# Recognition of FabG by a nanobody

The target is 3-oxoacyl-(acyl-carrier-protein) reductase FabG from Botryosphaeriaceae.

Target sequence: MSFARLAGKTAVVTGSSTGIGQAVAFALHTEGAQVVCADLEERRQGSDDTEVPTHEQINKAGGKAIFVQTDVTRADSVKRLVKEAVSHFGRIDIFINNAGVTGQDGSIMLSNEAWDRNFAINARGTSLGCKYAGAQMKKQDQLPSMDRGWIINIAGVQTGSTGESPSKHSLVTDMTQTIAQELRDHDIHVNAITPGYTKMSMPENGLETEEALAAIAKLPEDVAKMVVQLATEESGWMAGNSVSVDSGNATF

Starting nanobody, numbered sequentially along the chain: EVQLQASGGGLVQAGGSLRLSCAASGRTFDDDINAWFRQAPGKEREFVTAIISILGIPSYTDSVKGRFTISRDNAKNTVYLEMNSLKPEDTAVYYCATYVEPDREGSTTIGIEEYWGQGTQVTVSS

Nothing here is measured: every structure and outcome is a computed prediction.

## CDR3 beside the target's Ile121

For the variant with tryptophan in place of Ile112, we would expect weaker binding than for the starting nanobody, which remains the working design. The isoleucine rests against the target's Thr73, Ala120, Ile121 and Arg124. With tryptophan, no reliable complex emerges, perhaps because the indole ring is too large for this site.

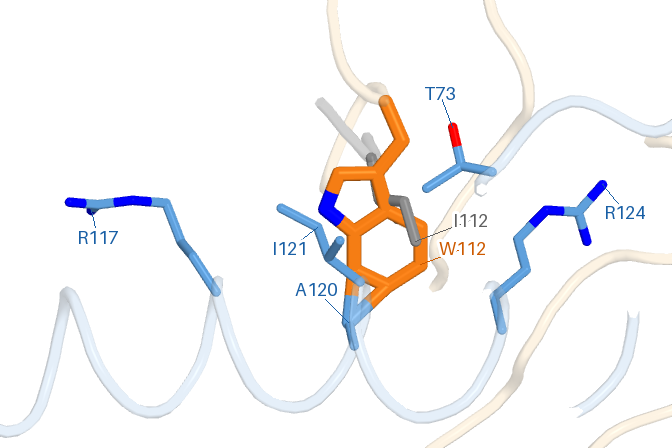
Tryptophan (orange) in place of Ile112 (gray), with target residues including Thr73, Ile121 and Arg124 (blue). Here and below, any dashes link polar atoms that lie close in one sampled model; the text counts only contacts that most of the models share.

With asparagine in place of Thr108, predicted binding resembles that of the working design. Neither polar side chain keeps a steady hold on the target, and threonine stays.

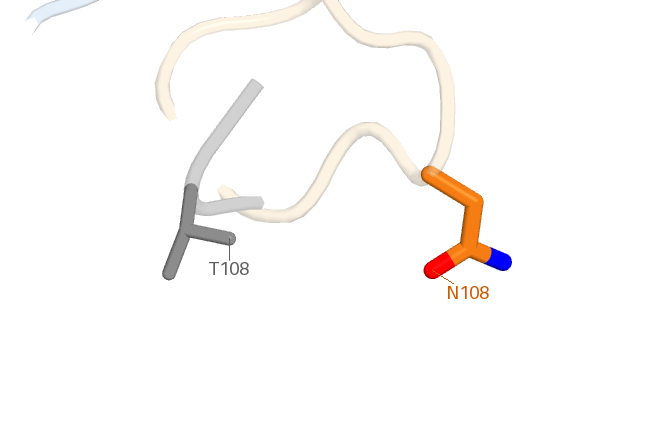
Asparagine in place of Thr108, with the old binder overlaid on the new pose and no target residue nearby.

With serine in place of Gly111, the binder is predicted to far outbind the working design. Glycine grazes the target's Thr73; serine grazes Ile121 too, while the binder's Ile112 stops packing against Thr73. These contacts hardly explain the gain, though serine may usefully restrict the loop's flexibility. The edit is kept.

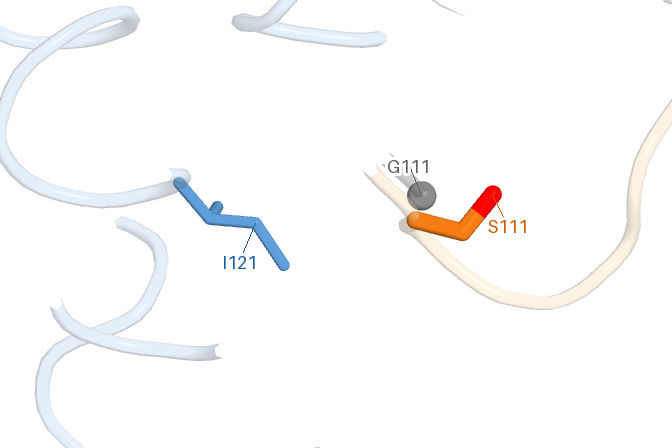
Serine in place of Gly111, beside the target's Ile121.

## CDR2 along the helix bearing the target's Met175

For threonine in place of Ile57, we would expect much weaker binding than the working design's. Isoleucine covers the target's Met175, Thr178 and Ile179, whereas the variant cannot be placed with confidence. A smaller, more polar residue may cover this largely nonpolar patch too poorly in the present loop.

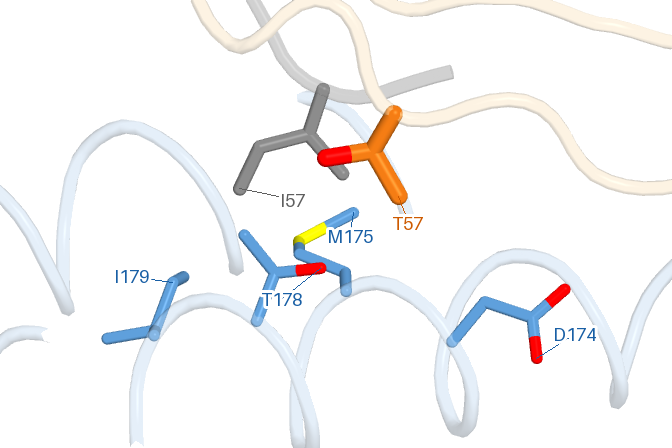
Threonine in place of Ile57, with the target's Asp174, Met175, Thr178 and Ile179.

With valine in place of Ile52, threonine in place of Ile57 and proline in place of Glu105, modelled binding trails the working design's by far. Ile52 lies against the target's Leu171 and Met175, while Glu105, in CDR3, has no lasting contact. No dependable pose results, possibly because two hydrophobic contacts on one helix are trimmed together.

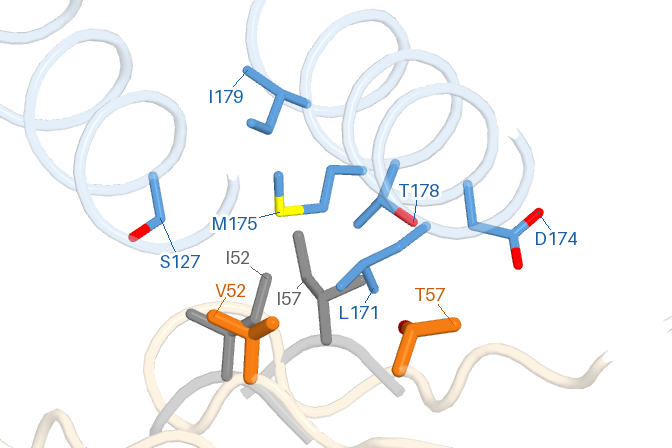
Valine in place of Ile52 and threonine in place of Ile57, near the target's Leu171, Met175 and Thr178.

Given glutamine in place of both Asp32 and Ile57, and tyrosine in place of Ser59, the binder is expected to underperform the working design. Position 32, in CDR1, only brushes the target's Arg124 either way. Gln57 keeps the target's Thr178 but loses Met175 and Ile179. Tyr59 reaches Met175, yet gives up hydrogen bonds to the target's Asp174 and the backbone of Ser170 and Leu171. Either loss could matter.

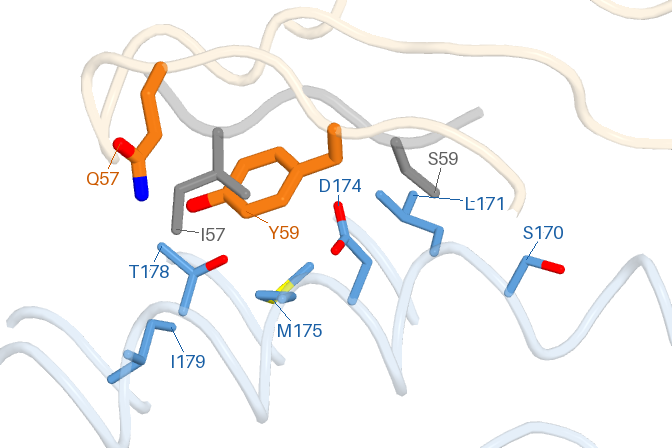
Tyrosine in place of Ser59 and glutamine in place of Ile57, near the target's Leu171, Asp174 and Thr178.

For threonine in place of both Ile57 and Pro58, with proline in place of Glu105, we would expect stronger binding than the working design's. Thr57 merely skims the helix, position 58 still grazes the target's Asp174, and Pro105 newly brushes its Arg74. The binder's Ser59 trades its backbone partners for the target's His169, and framework Phe47 settles against His169 and Leu171. Since Thr57 alone is unfavorable, its companions apparently compensate, perhaps by reshaping the loops. All three edits are carried forward.

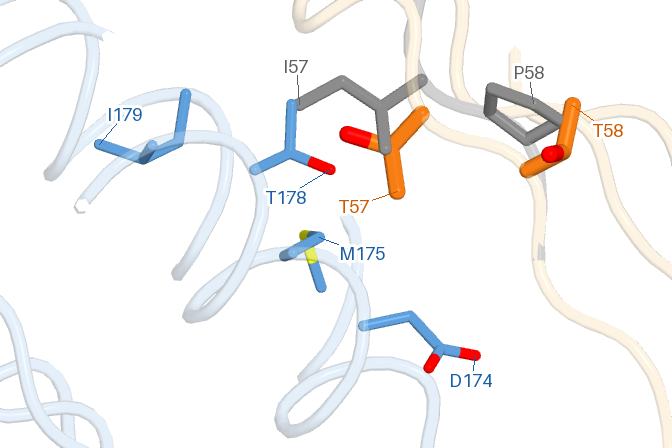
Threonine in place of Ile57 and Pro58, with the target's Asp174, Met175, Thr178 and Ile179.

With serine in place of Ala50, glutamate in place of Ile52 and lysine in place of Ser59, predicted binding falls far behind the working design's. Ala50 and Ile52 both cover the target's Leu171, and Ser59 bonds to its His169 and Asp174. The variant finds no convincing pose; burying charge against a nonpolar surface is one plausible cause.

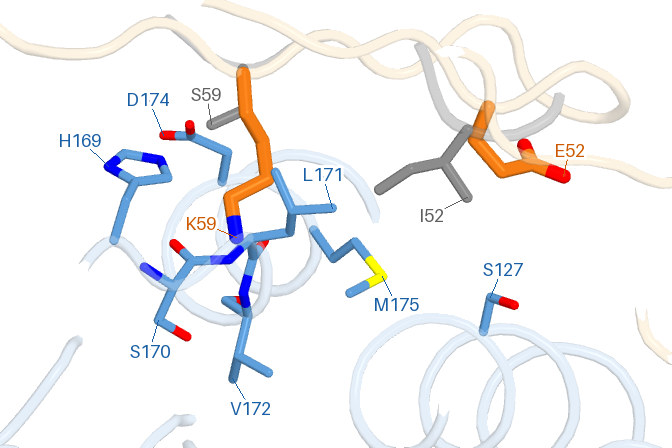
Lysine in place of Ser59 and glutamate in place of Ile52, overlaid on the earlier pose near the target's Leu171, Asp174 and Met175.

## The surfaces around the target's Leu40 and Leu171

Carrying aspartate in place of Pro102, valine in place of Ser107 and serine in place of Ile110, the binder is predicted to fall well short of the working design. Position 102 keeps its backbone hydrogen bond to the target's Arg74, and position 107 loses only a glancing contact. Ser110 exchanges packing against the target's Leu40 and Ile121 for a backbone bond to Arg117, and the binder's Ser59 releases His169. Lost hydrophobic cover may contribute.

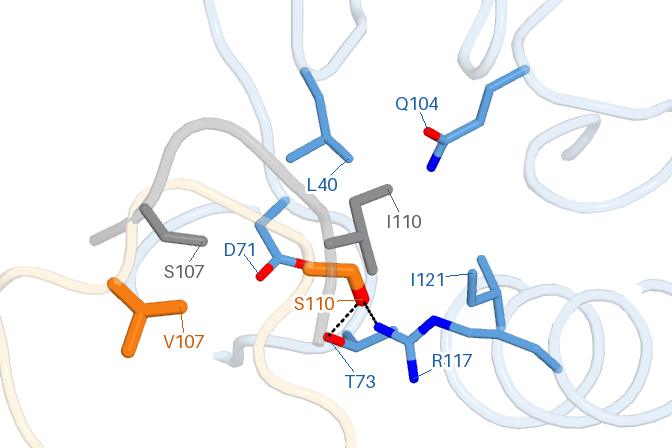
Serine in place of Ile110 and valine in place of Ser107, near the target's Leu40, Arg117 and Ile121.

For histidine in place of both Ser59 and Ile110, with lysine in place of Tyr99, we would expect far weaker binding than the working design's. The original residues engage the target's His169 and Asp174, Leu40 and Ile121, and Ala120, respectively. With all three sites altered and no trustworthy pose, the cause cannot be singled out.

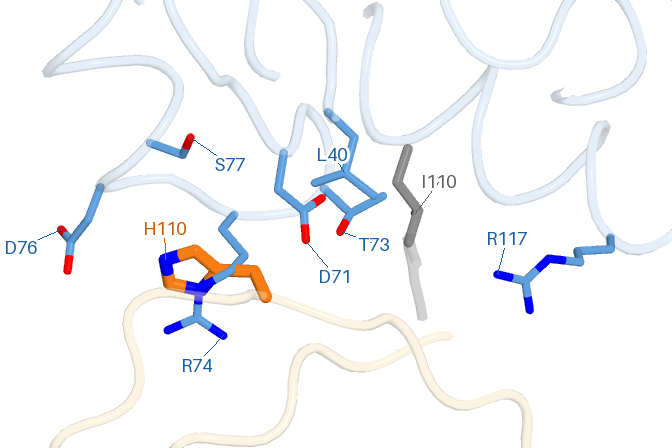
Histidine in place of Ile110, overlaid on the earlier pose near the target's Leu40, Asp71 and Thr73.

With glycine in place of Ala50, computed binding trails the working design's. Removing the methyl group ends its contact with the target's Leu171, probably leaving a gap. The binder's Phe47 and Ser59 also lose the target's His169, with Phe47 shifting to Ser170.

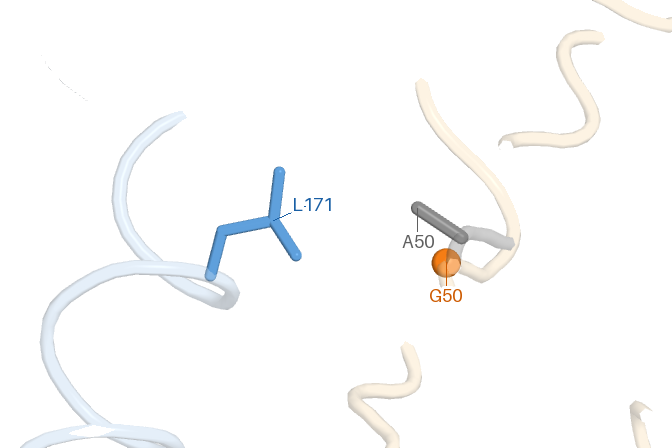
Glycine in place of Ala50, beside the target's Leu171.

With serine in place of Asp31, arginine in place of Thr57 and glutamate in place of Ser111, the binder is expected to greatly underperform the working design. It docks differently: position 31 loses its backbone hydrogen bond to the target's Arg124, and position 111 leaves Thr73. Arg57 pairs with the target's Glu208, but a new salt bridge need not mean a better interface.

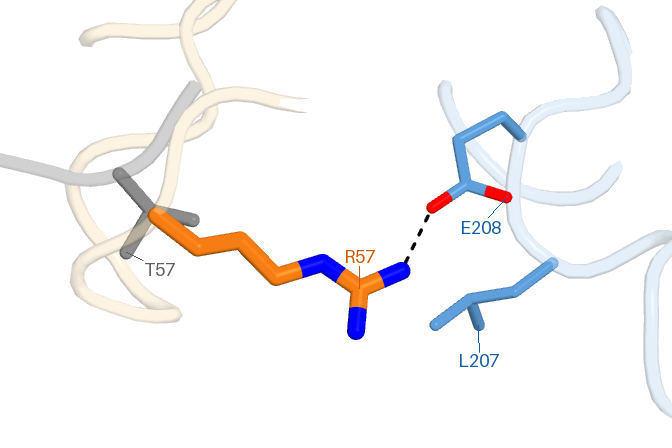
Arginine in place of Thr57 near the target's Leu207 and Glu208, with the old binder overlaid on the new pose.

For proline in place of Ile110, we would expect stronger binding than the working design's. Proline keeps the target's Ile121 but releases Leu40, and the binder's Ile112 leaves Ile121. In return, the binder's Pro105 presses against the target's Arg74, its Gly106 backbone bonds to Asp71, and its Thr57 bonds to Thr178. The ring may hold CDR3 in a favorable shape. This variant becomes the working design.

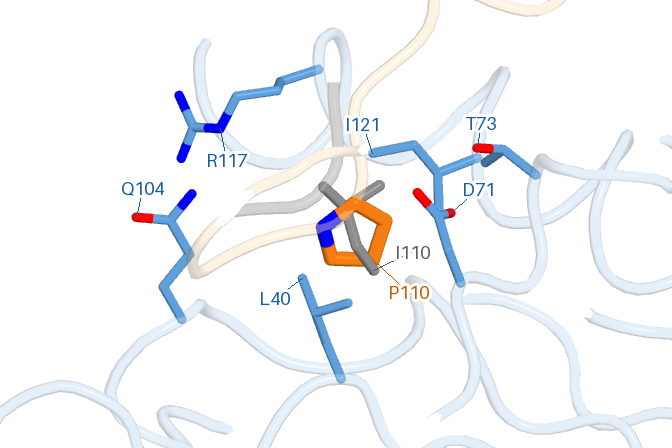
Proline in place of Ile110, near the target's Leu40, Asp71 and Ile121.

## CDR2 at the target's Asp174 and Thr178

With tyrosine in place of Ser59, predicted binding lags far behind the working design's. The ring spreads over the target's Leu171, Asp174, Met175 and Thr178, but the hydrogen bonds to His169 and Asp174 vanish, and the binder's Phe47 loses Leu171. Added bulk seems a poor substitute for a well-placed small hydroxyl.

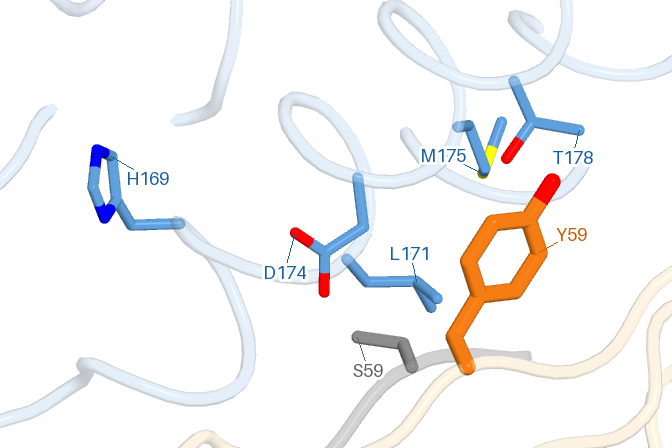
Tyrosine in place of Ser59, near the target's His169, Leu171 and Asp174.

Given valine in place of both Ile52 and Thr57, and aspartate in place of Arg104, the binder is predicted to underperform the working design. Val52 retains its partners, but Val57 lacks the hydroxyl to bond with the target's Thr178. In CDR3, position 104 no longer brushes the target's Arg74, and Gly106 loses its bond to Asp71. These polar losses may share responsibility.

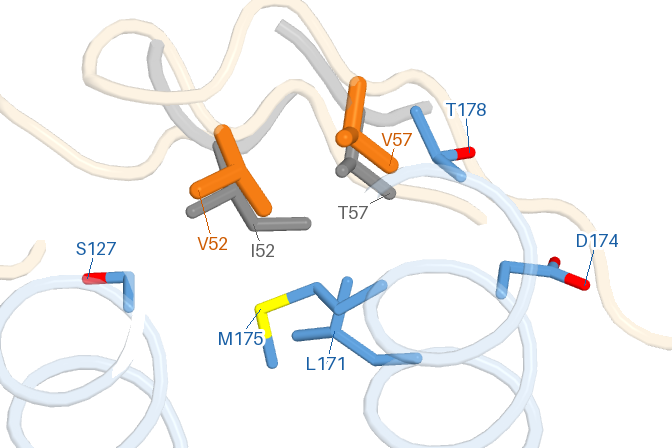
Valine in place of Thr57 and Ile52, near the target's Leu171, Met175 and Thr178.

## CDR3 around the target's Arg74 and Asp71

For tryptophan in place of Glu101, we would expect much weaker binding than the working design's. Glutamate forms salt bridges with the target's Arg74 and Arg124, despite the nearby Asp76. Neutral tryptophan cannot, and the binder adopts another pose, with the ring on the target's Ala217. The charge pairing probably anchors the original orientation.

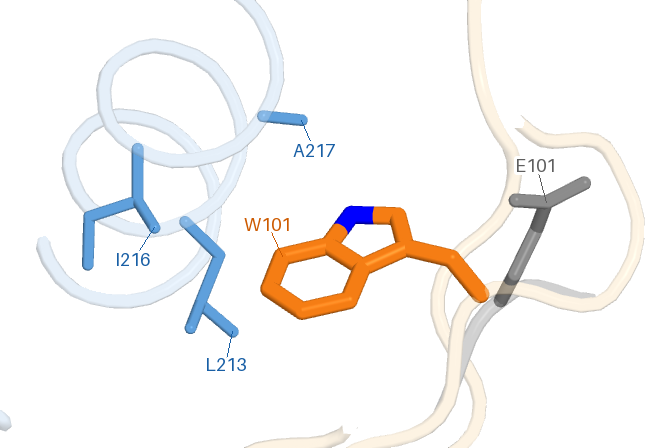
Tryptophan in place of Glu101 near the target's Leu213, Ile216 and Ala217, with the old binder overlaid on the new pose.

With phenylalanine in place of Pro110, modelled binding resembles the working design's. The ring keeps the target's Ile121 and adds Leu40, Asp71, Val72 and Gln104, while the binder's Thr108 gains a backbone bond to Gln104. Broader contact may simply offset the loss of rigidity, and proline stays.

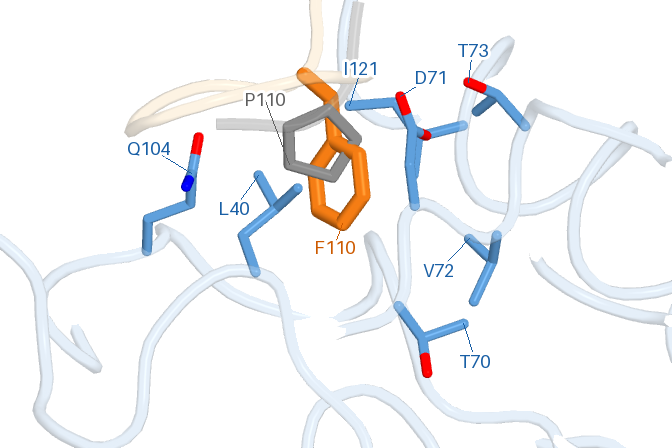
Phenylalanine in place of Pro110, near the target's Leu40, Val72, Gln104 and Ile121.

## The interface as a whole

The best design carries Thr57, Thr58, Pro105, Pro110 and Ser111. Its interface is confidently modelled, and it is predicted to bind far better than the starting nanobody.

Final sequence: EVQLQASGGGLVQAGGSLRLSCAASGRTFDDDINAWFRQAPGKEREFVTAIISILGTTSYTDSVKGRFTISRDNAKNTVYLEMNSLKPEDTAVYYCATYVEPDRPGSTTPSIEEYWGQGTQVTVSS

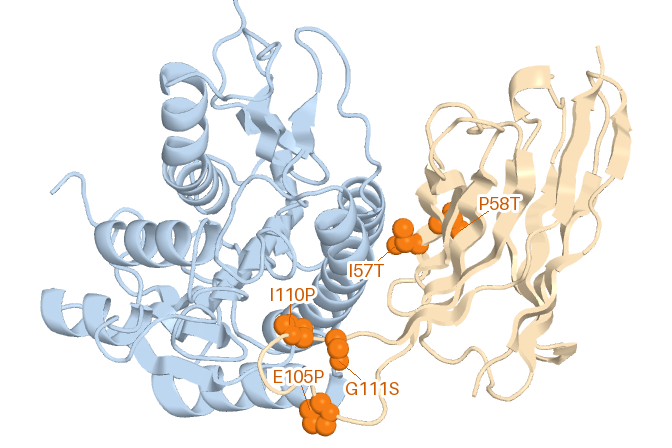
The final complex, with the target pale blue, the binder pale orange and side chains that differ from the start as orange spheres.

In CDR2, the predictions favor nonpolar Ala50 and Ile52 over the target's Leu171 and Met175, and a small hydrogen-bonding Ser59 at its His169 and Asp174. Thr57 is favored only alongside Thr58 and Pro105. The binder's Ile33, Phe47, Ile54 and Leu55 add hydrophobic contacts, though none is varied here.

In CDR3, they favor an acidic residue at 101 for the target's Arg74 and Arg124, proline or phenylalanine at 110 against its Ile121, serine over glycine at 111, and isoleucine over tryptophan at 112. They disfavor bulk at 59, glycine at 50, and combinations that put charged or polar side chains at the packing positions 52, 99 and 110.